# Nanobody swaps against a ribonuclease P protein

A phenylalanine on a helix, flanked by glutamate and close to a strip of aliphatic side chains, marked this site on the ribonuclease P protein component of an unclassified Oleiphilus. All structures and binding changes here were predicted by computation, not measured.

Target sequence: MYSSFKFPKSTRLLKSSDYSDVFESVDIRVSSKHYLMLTRSLNNSDSRLGIIVAKKNVKLAVQRNRIKRLLRESFRTKRSSLPNLDIIVLAKKGADLSSSKECTQELDYLWRKLVRKTSQNKSDKKTKSARTS

Starting nanobody (VHH): QVQLVESGGGLVQAGGSLRLSCTASGRSLSDYVVAWFRQAPGKERDRVSAILVMASIPWYHDSVKGRFTISRDNAKNTVYLQMNSLKPEDTAVYYCAARNPWSEKGFYEYHYWGQGTQVTVSS

Predicted complex (target, then binder):
Amino acid sequence: MYSSFKFPKSTRLLKSSDYSDVFESVDIRVSSKHYLMLTRSLNNSDSRLGIIVAKKNVKLAVQRNRIKRLLRESFRTKRSSLPNLDIIVLAKKGADLSSSKECTQELDYLWRKLVRKTSQNKSDKKTKSARTS
Amino acid sequence: QVQLVESGGGLVQAGGSLRLSCTASGRSLSDYVVAWFRQAPGKERDRVSAILVMASIPWYHDSVKGRFTISRDNAKNTVYLQMNSLKPEDTAVYYCAARNPWSEKGFYEYHYWGQGTQVTVSS
């Protein structure tokens, strides 16, 4: 039952529509060498995390699972510092080549970058959704 | 470069079904968000549905939820739009388009477009 206690359902993007709502209405996009974060500000009670580690980018299942675990743990430790956001993290090609320590350091940098941009966008008017050209 | 070709349009009675196909050449669609747009005469082009191909995550405009289903077949490098319970207001030219989510510039704008396929729904 509570094997997901560290990552309760209230902090997860669960349904396909949870993901597509973020992906089609991104407020803040931040990127690093191995990860892309897409976020949407909502009037929610908690930040929520969705993870995409596609087989085309990370071929071995054991590595996909390791990356997902590292992402969940990183989010759990940073969640209270984040504004209320729906967040998708996508792994790029090569993410599996980093050690767990290197991955954690990269994610810490990425969370700081997200927080900084959130402060800027509250004072700015940059809110975009995916749209027609 | 990605070249997109739509097919499957035609004339159908209200309540009928059609399946549109968008087949790509040049590159795998697995790296892209692929969307279906439609444009009726005198109207703006509207996004109907989209799919993040690598993860098979769909998006639907409210006007088509429950009636249309977007899907992919990576082996055929093809995205489909199954359109059920068609209404006369679904009449339009339907376009397939692709955007690259991995680049900041490509994330927000569809850069590749097909030529369109006509869908006509008669009463």

Numbering runs sequentially along each chain, not by an antibody scheme, and all swaps were in the binder. The starting design, which served as the first lead, met target Phe23 with Val33 and Leu52. Binder Arg47 and Arg99 formed salt bridges with target Glu24, as did binder Asp31 with target Lys56.

## Mutant 1

Isoleucine in place of Ser103 and alanine in place of Tyr110, both in CDR3, made predicted binding much weaker than the current lead's. Ile103 gained a backbone hydrogen bond to target Arg29, but Ala110 lost the tyrosine's light contacts with target Glu24 and the target's tail. The binder shifted, perhaps because the ring had supported its loop.

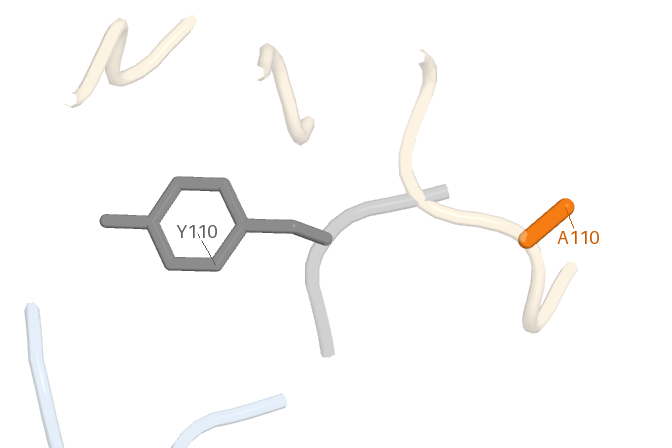
Alanine in place of Tyr110, with the old binder overlaid on the new pose; old side chains are gray, new ones orange and target residues, where drawn, blue. Dashes in these pictures mark polar contacts in a single prediction; the text goes by what most predictions agree on, which may be fewer bonds.

## Mutant 2

With tryptophan in place of Leu52 (CDR2) and asparagine in place of Glu104 (CDR3), the nanobody was less likely to bind, by the model. Trp52 reached beyond target Phe23 to Leu38 and Leu90, and Asn104 hydrogen-bonded to target Arg29. However, binder Ile57 left target Ile52, so the bulky indole may have displaced a neighbour.

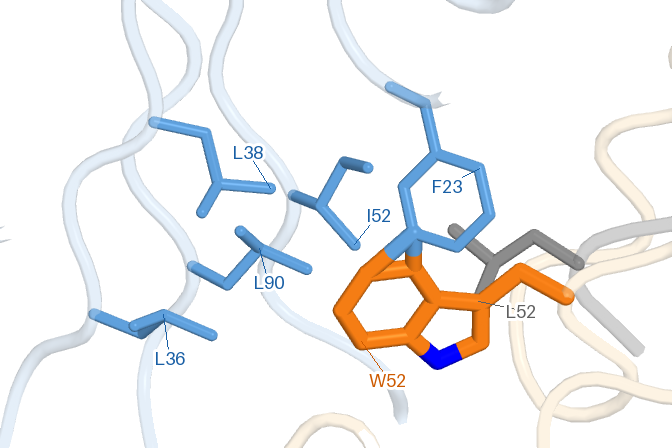
Tryptophan in place of Leu52, with target Phe23, Leu38 and Leu90.

## Mutant 3

Tyrosines in place of Arg99 and Glu104 in CDR3 greatly weakened predicted binding. The complex could not be placed reliably, leaving the new contacts unknown. Losing Arg99's salt bridge to target Glu24 was a plausible cause, since Glu104 had only grazed target Arg29.

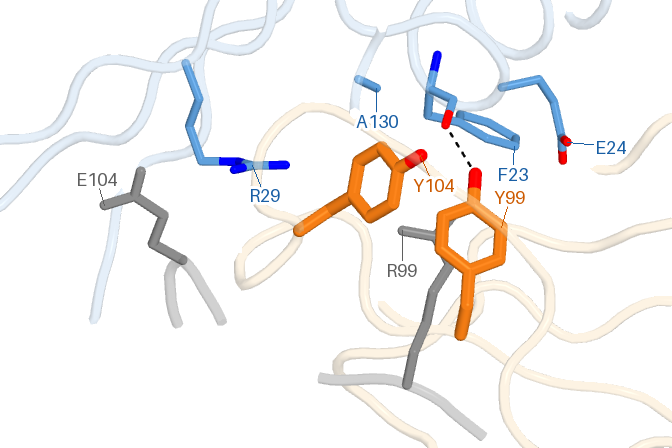
Tyrosines in place of Arg99 and Glu104, with target Phe23, Glu24 and Arg29.

## Mutant 4

Isoleucine in place of Phe107 and tyrosine in place of Glu109, both in CDR3, gave weaker predicted binding. Ile107 kept target Val26 and Arg29 but lost Leu38, probably lacking the ring's reach. Tyr109 found no lasting partner, whereas the glutamate had brushed target Arg131.

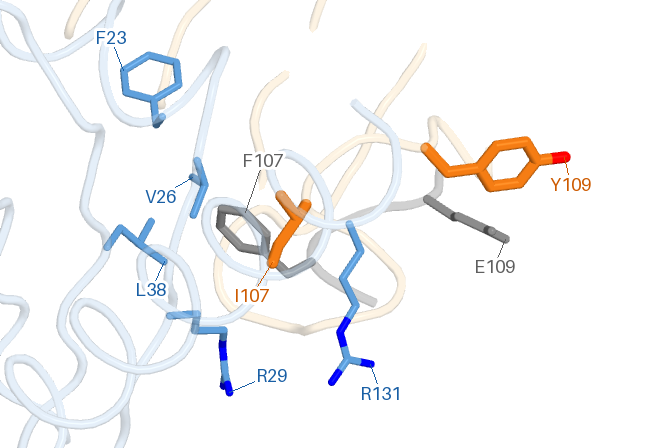
Isoleucine in place of Phe107 and tyrosine in place of Glu109, with target Val26, Leu38 and Arg131.

## Mutant 5

Isoleucine in place of Val33 (CDR1) and arginine in place of His111 (CDR3) made binding more likely, by the model. Ile33 still rested against target Phe23, and its extra carbon may have filled that space better. Position 111 had no stable target contact before or after, though an indirect contribution remained possible. This mutant became the current lead.

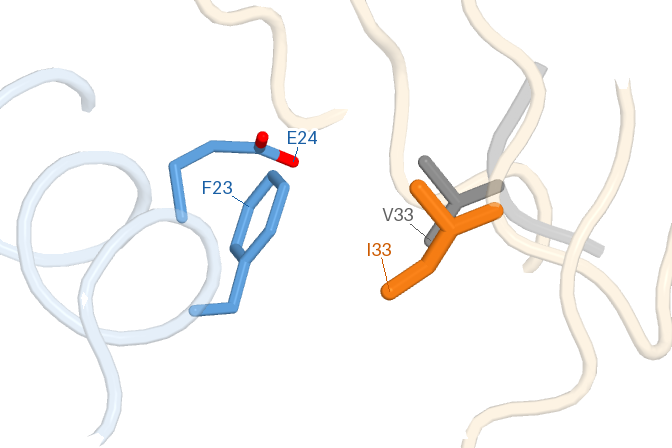
Isoleucine in place of Val33, with target Phe23 and Glu24.

## Mutant 6

With leucine in place of Ala55 (CDR2) and glycine in place of Tyr110, predicted binding fell far below the current lead's. Leu55 still met target Ile52, while Gly110 lost a faint contact with target Glu24. The binder moved, and its Ser30 left target Lys56. As in mutant 1, removing Tyr110 accompanied a shift, suggesting a structural role.

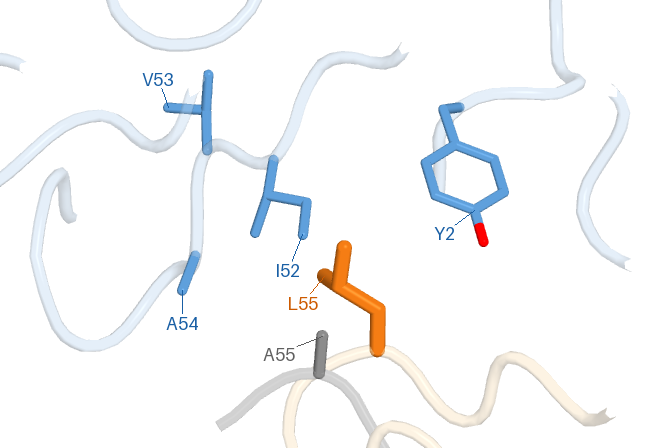
Leucine in place of Ala55, with target Ile52, Val53 and Ala54.

## Mutant 7

Alanine in place of Ser103 and leucine in place of Tyr108 (CDR3) weakened predicted binding. Ala103 made a backbone hydrogen bond to target Arg29, and Leu108 sat more firmly on target Val26 than tyrosine had. Binder Phe107 lost target Leu38, however, which may have outweighed those gains.

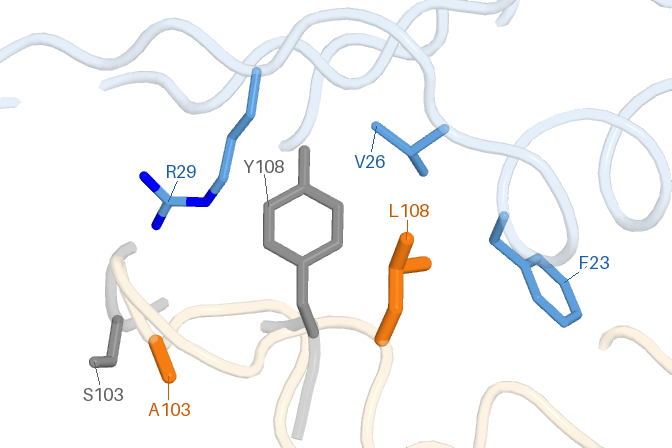
Alanine in place of Ser103 and leucine in place of Tyr108, with target Val26 and Arg29.

## Mutant 8

Leucine in place of Ser30 (CDR1) and alanine in place of Ser103 left predicted binding about level, and the current lead stayed. Position 30 still lay against target Lys56, and position 103 still skimmed target Arg29. Elsewhere, binder Tyr108 gained a hydrogen bond while binder Pro58 lost one, possibly an even trade.

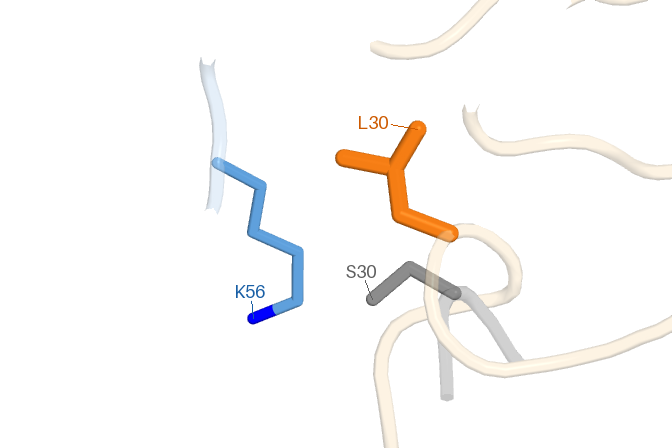
Leucine in place of Ser30, with target Lys56.

## Mutant 9

Valine in place of Pro101 and alanine in place of Ser103, both in CDR3, strengthened predicted binding. Val101 gave up a backbone hydrogen bond to target Arg29 for light contacts with Phe23, Leu36 and Leu90, while Ala103 stayed peripheral. Binder Glu104 settled against target Arg29, and binder Tyr108 met target Glu24 and hydrogen-bonded to the Val26 backbone. Removing proline may have let the loop settle, although mutant 8 had shown much of this rearrangement without a gain. Both swaps entered the current lead.

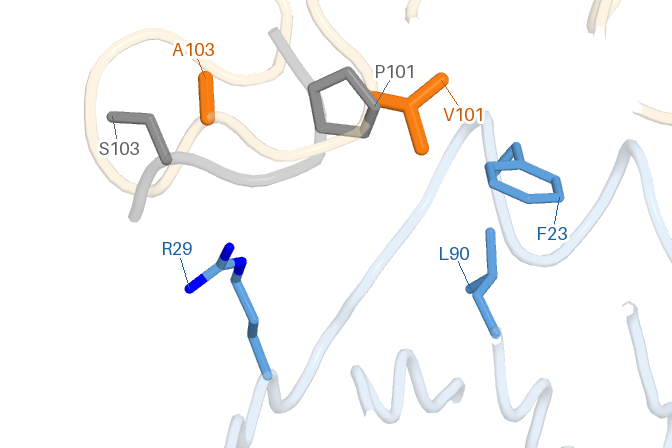
Valine in place of Pro101 and alanine in place of Ser103, with target Phe23, Arg29 and Leu90.

## Mutant 10

Proline in place of Ala103 and arginine in place of Tyr108 left the nanobody much less likely to bind, by the model. Pro103 formed a backbone hydrogen bond to target Arg29, but Arg108 lost the tyrosine's hold on target Glu24 and Val26. Binder Met54 also left target Ile52 and Ala54. Proline's rigidity may have distorted the fit.

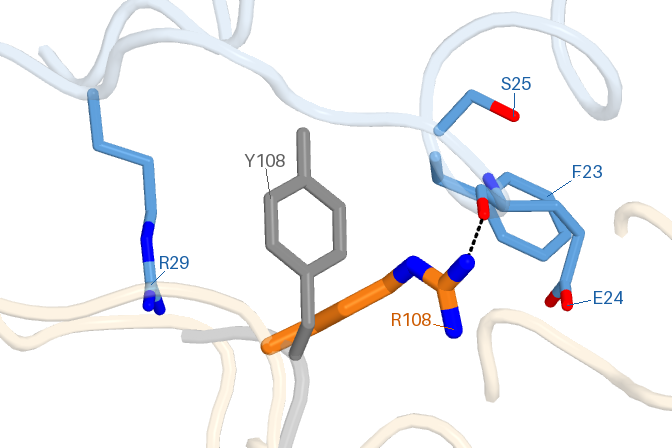
Arginine in place of Tyr108, with the old binder overlaid on the new pose near target Glu24 and Arg29.

## Mutant 11

With asparagine in place of Trp102 (CDR3) and arginine in place of Tyr108, predicted binding was far weaker. Asn102 preserved the backbone hydrogen bond to target Arg29 but lost Leu36, Leu90 and Lys92. Arg108 bonded to the backbone of target Val26 and Asp27. A small polar amide probably could not replace the indole's broad nonpolar surface.

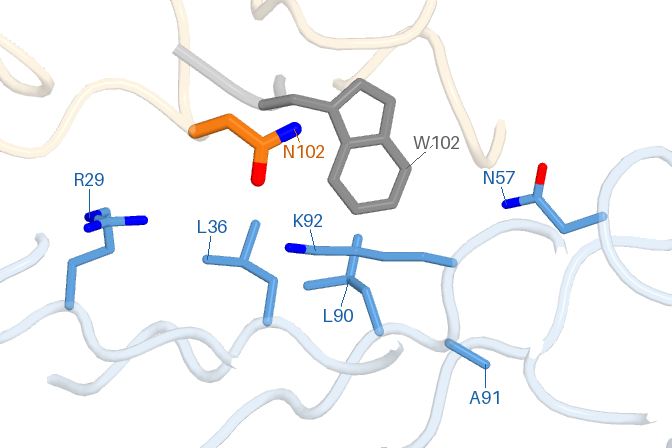
Asparagine in place of Trp102, with target Leu36, Leu90 and Lys92.

## Mutant 12

Arginine in place of Ser28 (CDR1) and phenylalanine in place of Ile57 (CDR2) hardly altered predicted binding, and neither was kept. Arg28 lost serine's slight contact with target Lys56. Phe57 retained target Ser16 and Tyr19 and added Ile52, suggesting room for a ring but little need for one.

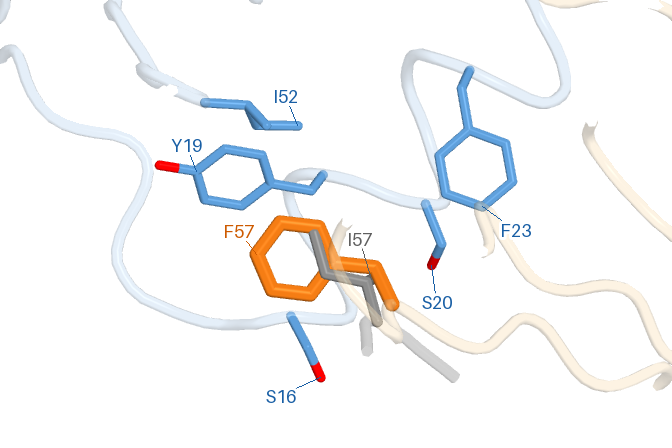
Phenylalanine in place of Ile57, with target Ser16, Tyr19 and Ile52.

## Mutant 13

Isoleucine in place of Asp31 (CDR1) and alanine in place of Phe107 sharply weakened predicted binding. The salt bridge to target Lys56 vanished, as did the ring's contacts with target Phe23, Val26 and Leu38. Either the lost charge pair or the uncovered hydrophobic patch could have dominated.

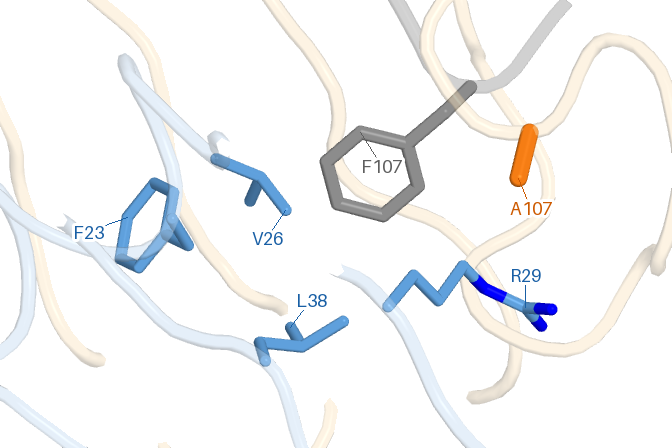
Alanine in place of Phe107, with target Phe23, Val26 and Leu38.

## Mutant 14

With tyrosine in place of Phe107 and arginine in place of Tyr108, binding was about as likely, by the model, and the current lead stood. Tyr107 kept target Val26 and exchanged Phe23 and Leu38 for Arg29. Arg108 maintained the bond to the target's Val26 backbone. Its tolerance here pointed toward the accompanying swaps as the larger problems in mutants 10 and 11.

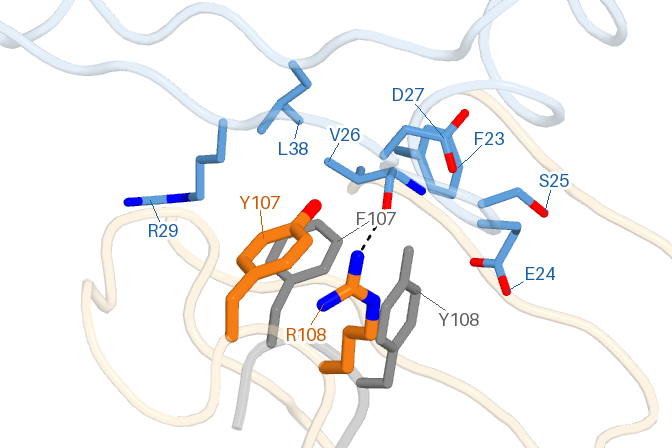
Tyrosine in place of Phe107 and arginine in place of Tyr108, with target Glu24, Val26 and Arg29.

## Mutant 15

Arginine in place of Ser30 and isoleucine in place of Leu52 left predicted binding essentially unchanged, and were not carried forward. They kept their respective target partners, Lys56 and Phe23. Isoleucine presumably offered the ring much the same nonpolar surface as leucine.

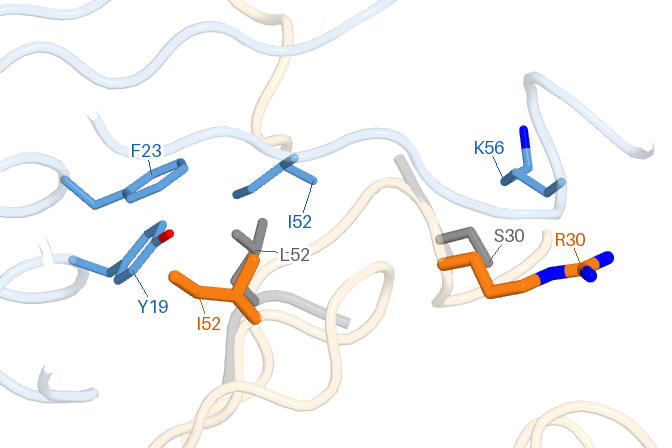
Arginine in place of Ser30 and isoleucine in place of Leu52, with target Phe23 and Lys56.

## Mutant 16

Phenylalanine in place of Leu52 and isoleucine in place of Ala103 gave similar predicted binding, so the current lead remained. Phe52 kept target Phe23 and added Ile52 and Leu90, while Ile103 gained a backbone hydrogen bond to target Arg29. Binder Met54 lost target Leu90, so the ring may merely have taken over a neighbour's role.

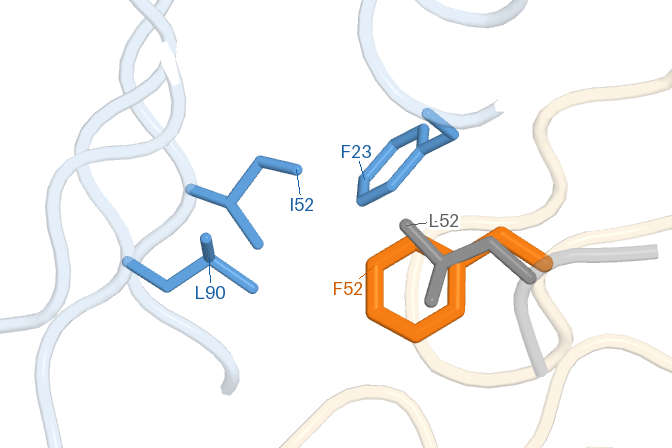
Phenylalanine in place of Leu52, with target Phe23, Ile52 and Leu90.

## The final design

Mutant 9 was best overall, carrying Ile33, Val101, Ala103 and Arg111. Its interface was modelled with confidence, and its predicted binding was much stronger than the starting design's.

Final sequence: QVQLVESGGGLVQAGGSLRLSCTASGRSLSDYIVAWFRQAPGKERDRVSAILVMASIPWYHDSVKGRFTISRDNAKNTVYLQMNSLKPEDTAVYYCAARNVWAEKGFYEYRYWGQGTQVTVSS

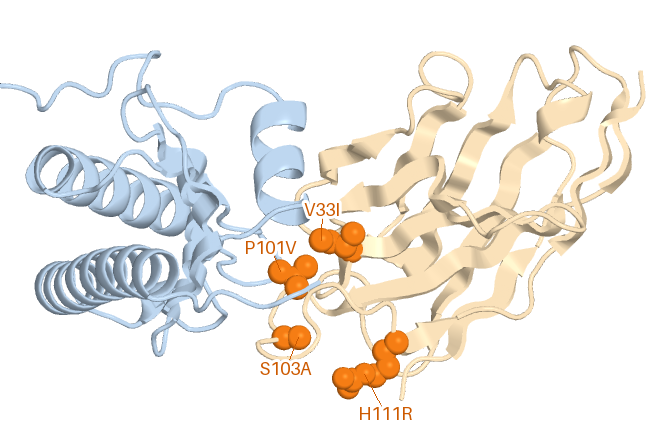
The final complex, with the target pale blue, the binder pale orange and side chains that differ from the start as orange spheres.

## What the target wanted

The predictions favored nonpolar cover for target Phe23 and the nearby strands. On the binder, that meant isoleucine at 33, a hydrophobic residue smaller than tryptophan at 52, Met54, Trp102 over target Leu36 and Leu90, and an aromatic ring at 107. Around this core, the favored designs retained Arg47 and Arg99 against target Glu24 and Asp31 against target Lys56. In CDR3, the pairing of Val101 with Ala103 was preferred.

The predictions disfavored mutants that shrank binder Trp102, Phe107 or Tyr110, removed the charge of Asp31 or Arg99, or put proline at 103, although each of these swaps came with another. Added bulk or a new hydrogen bond did not reliably strengthen predicted binding.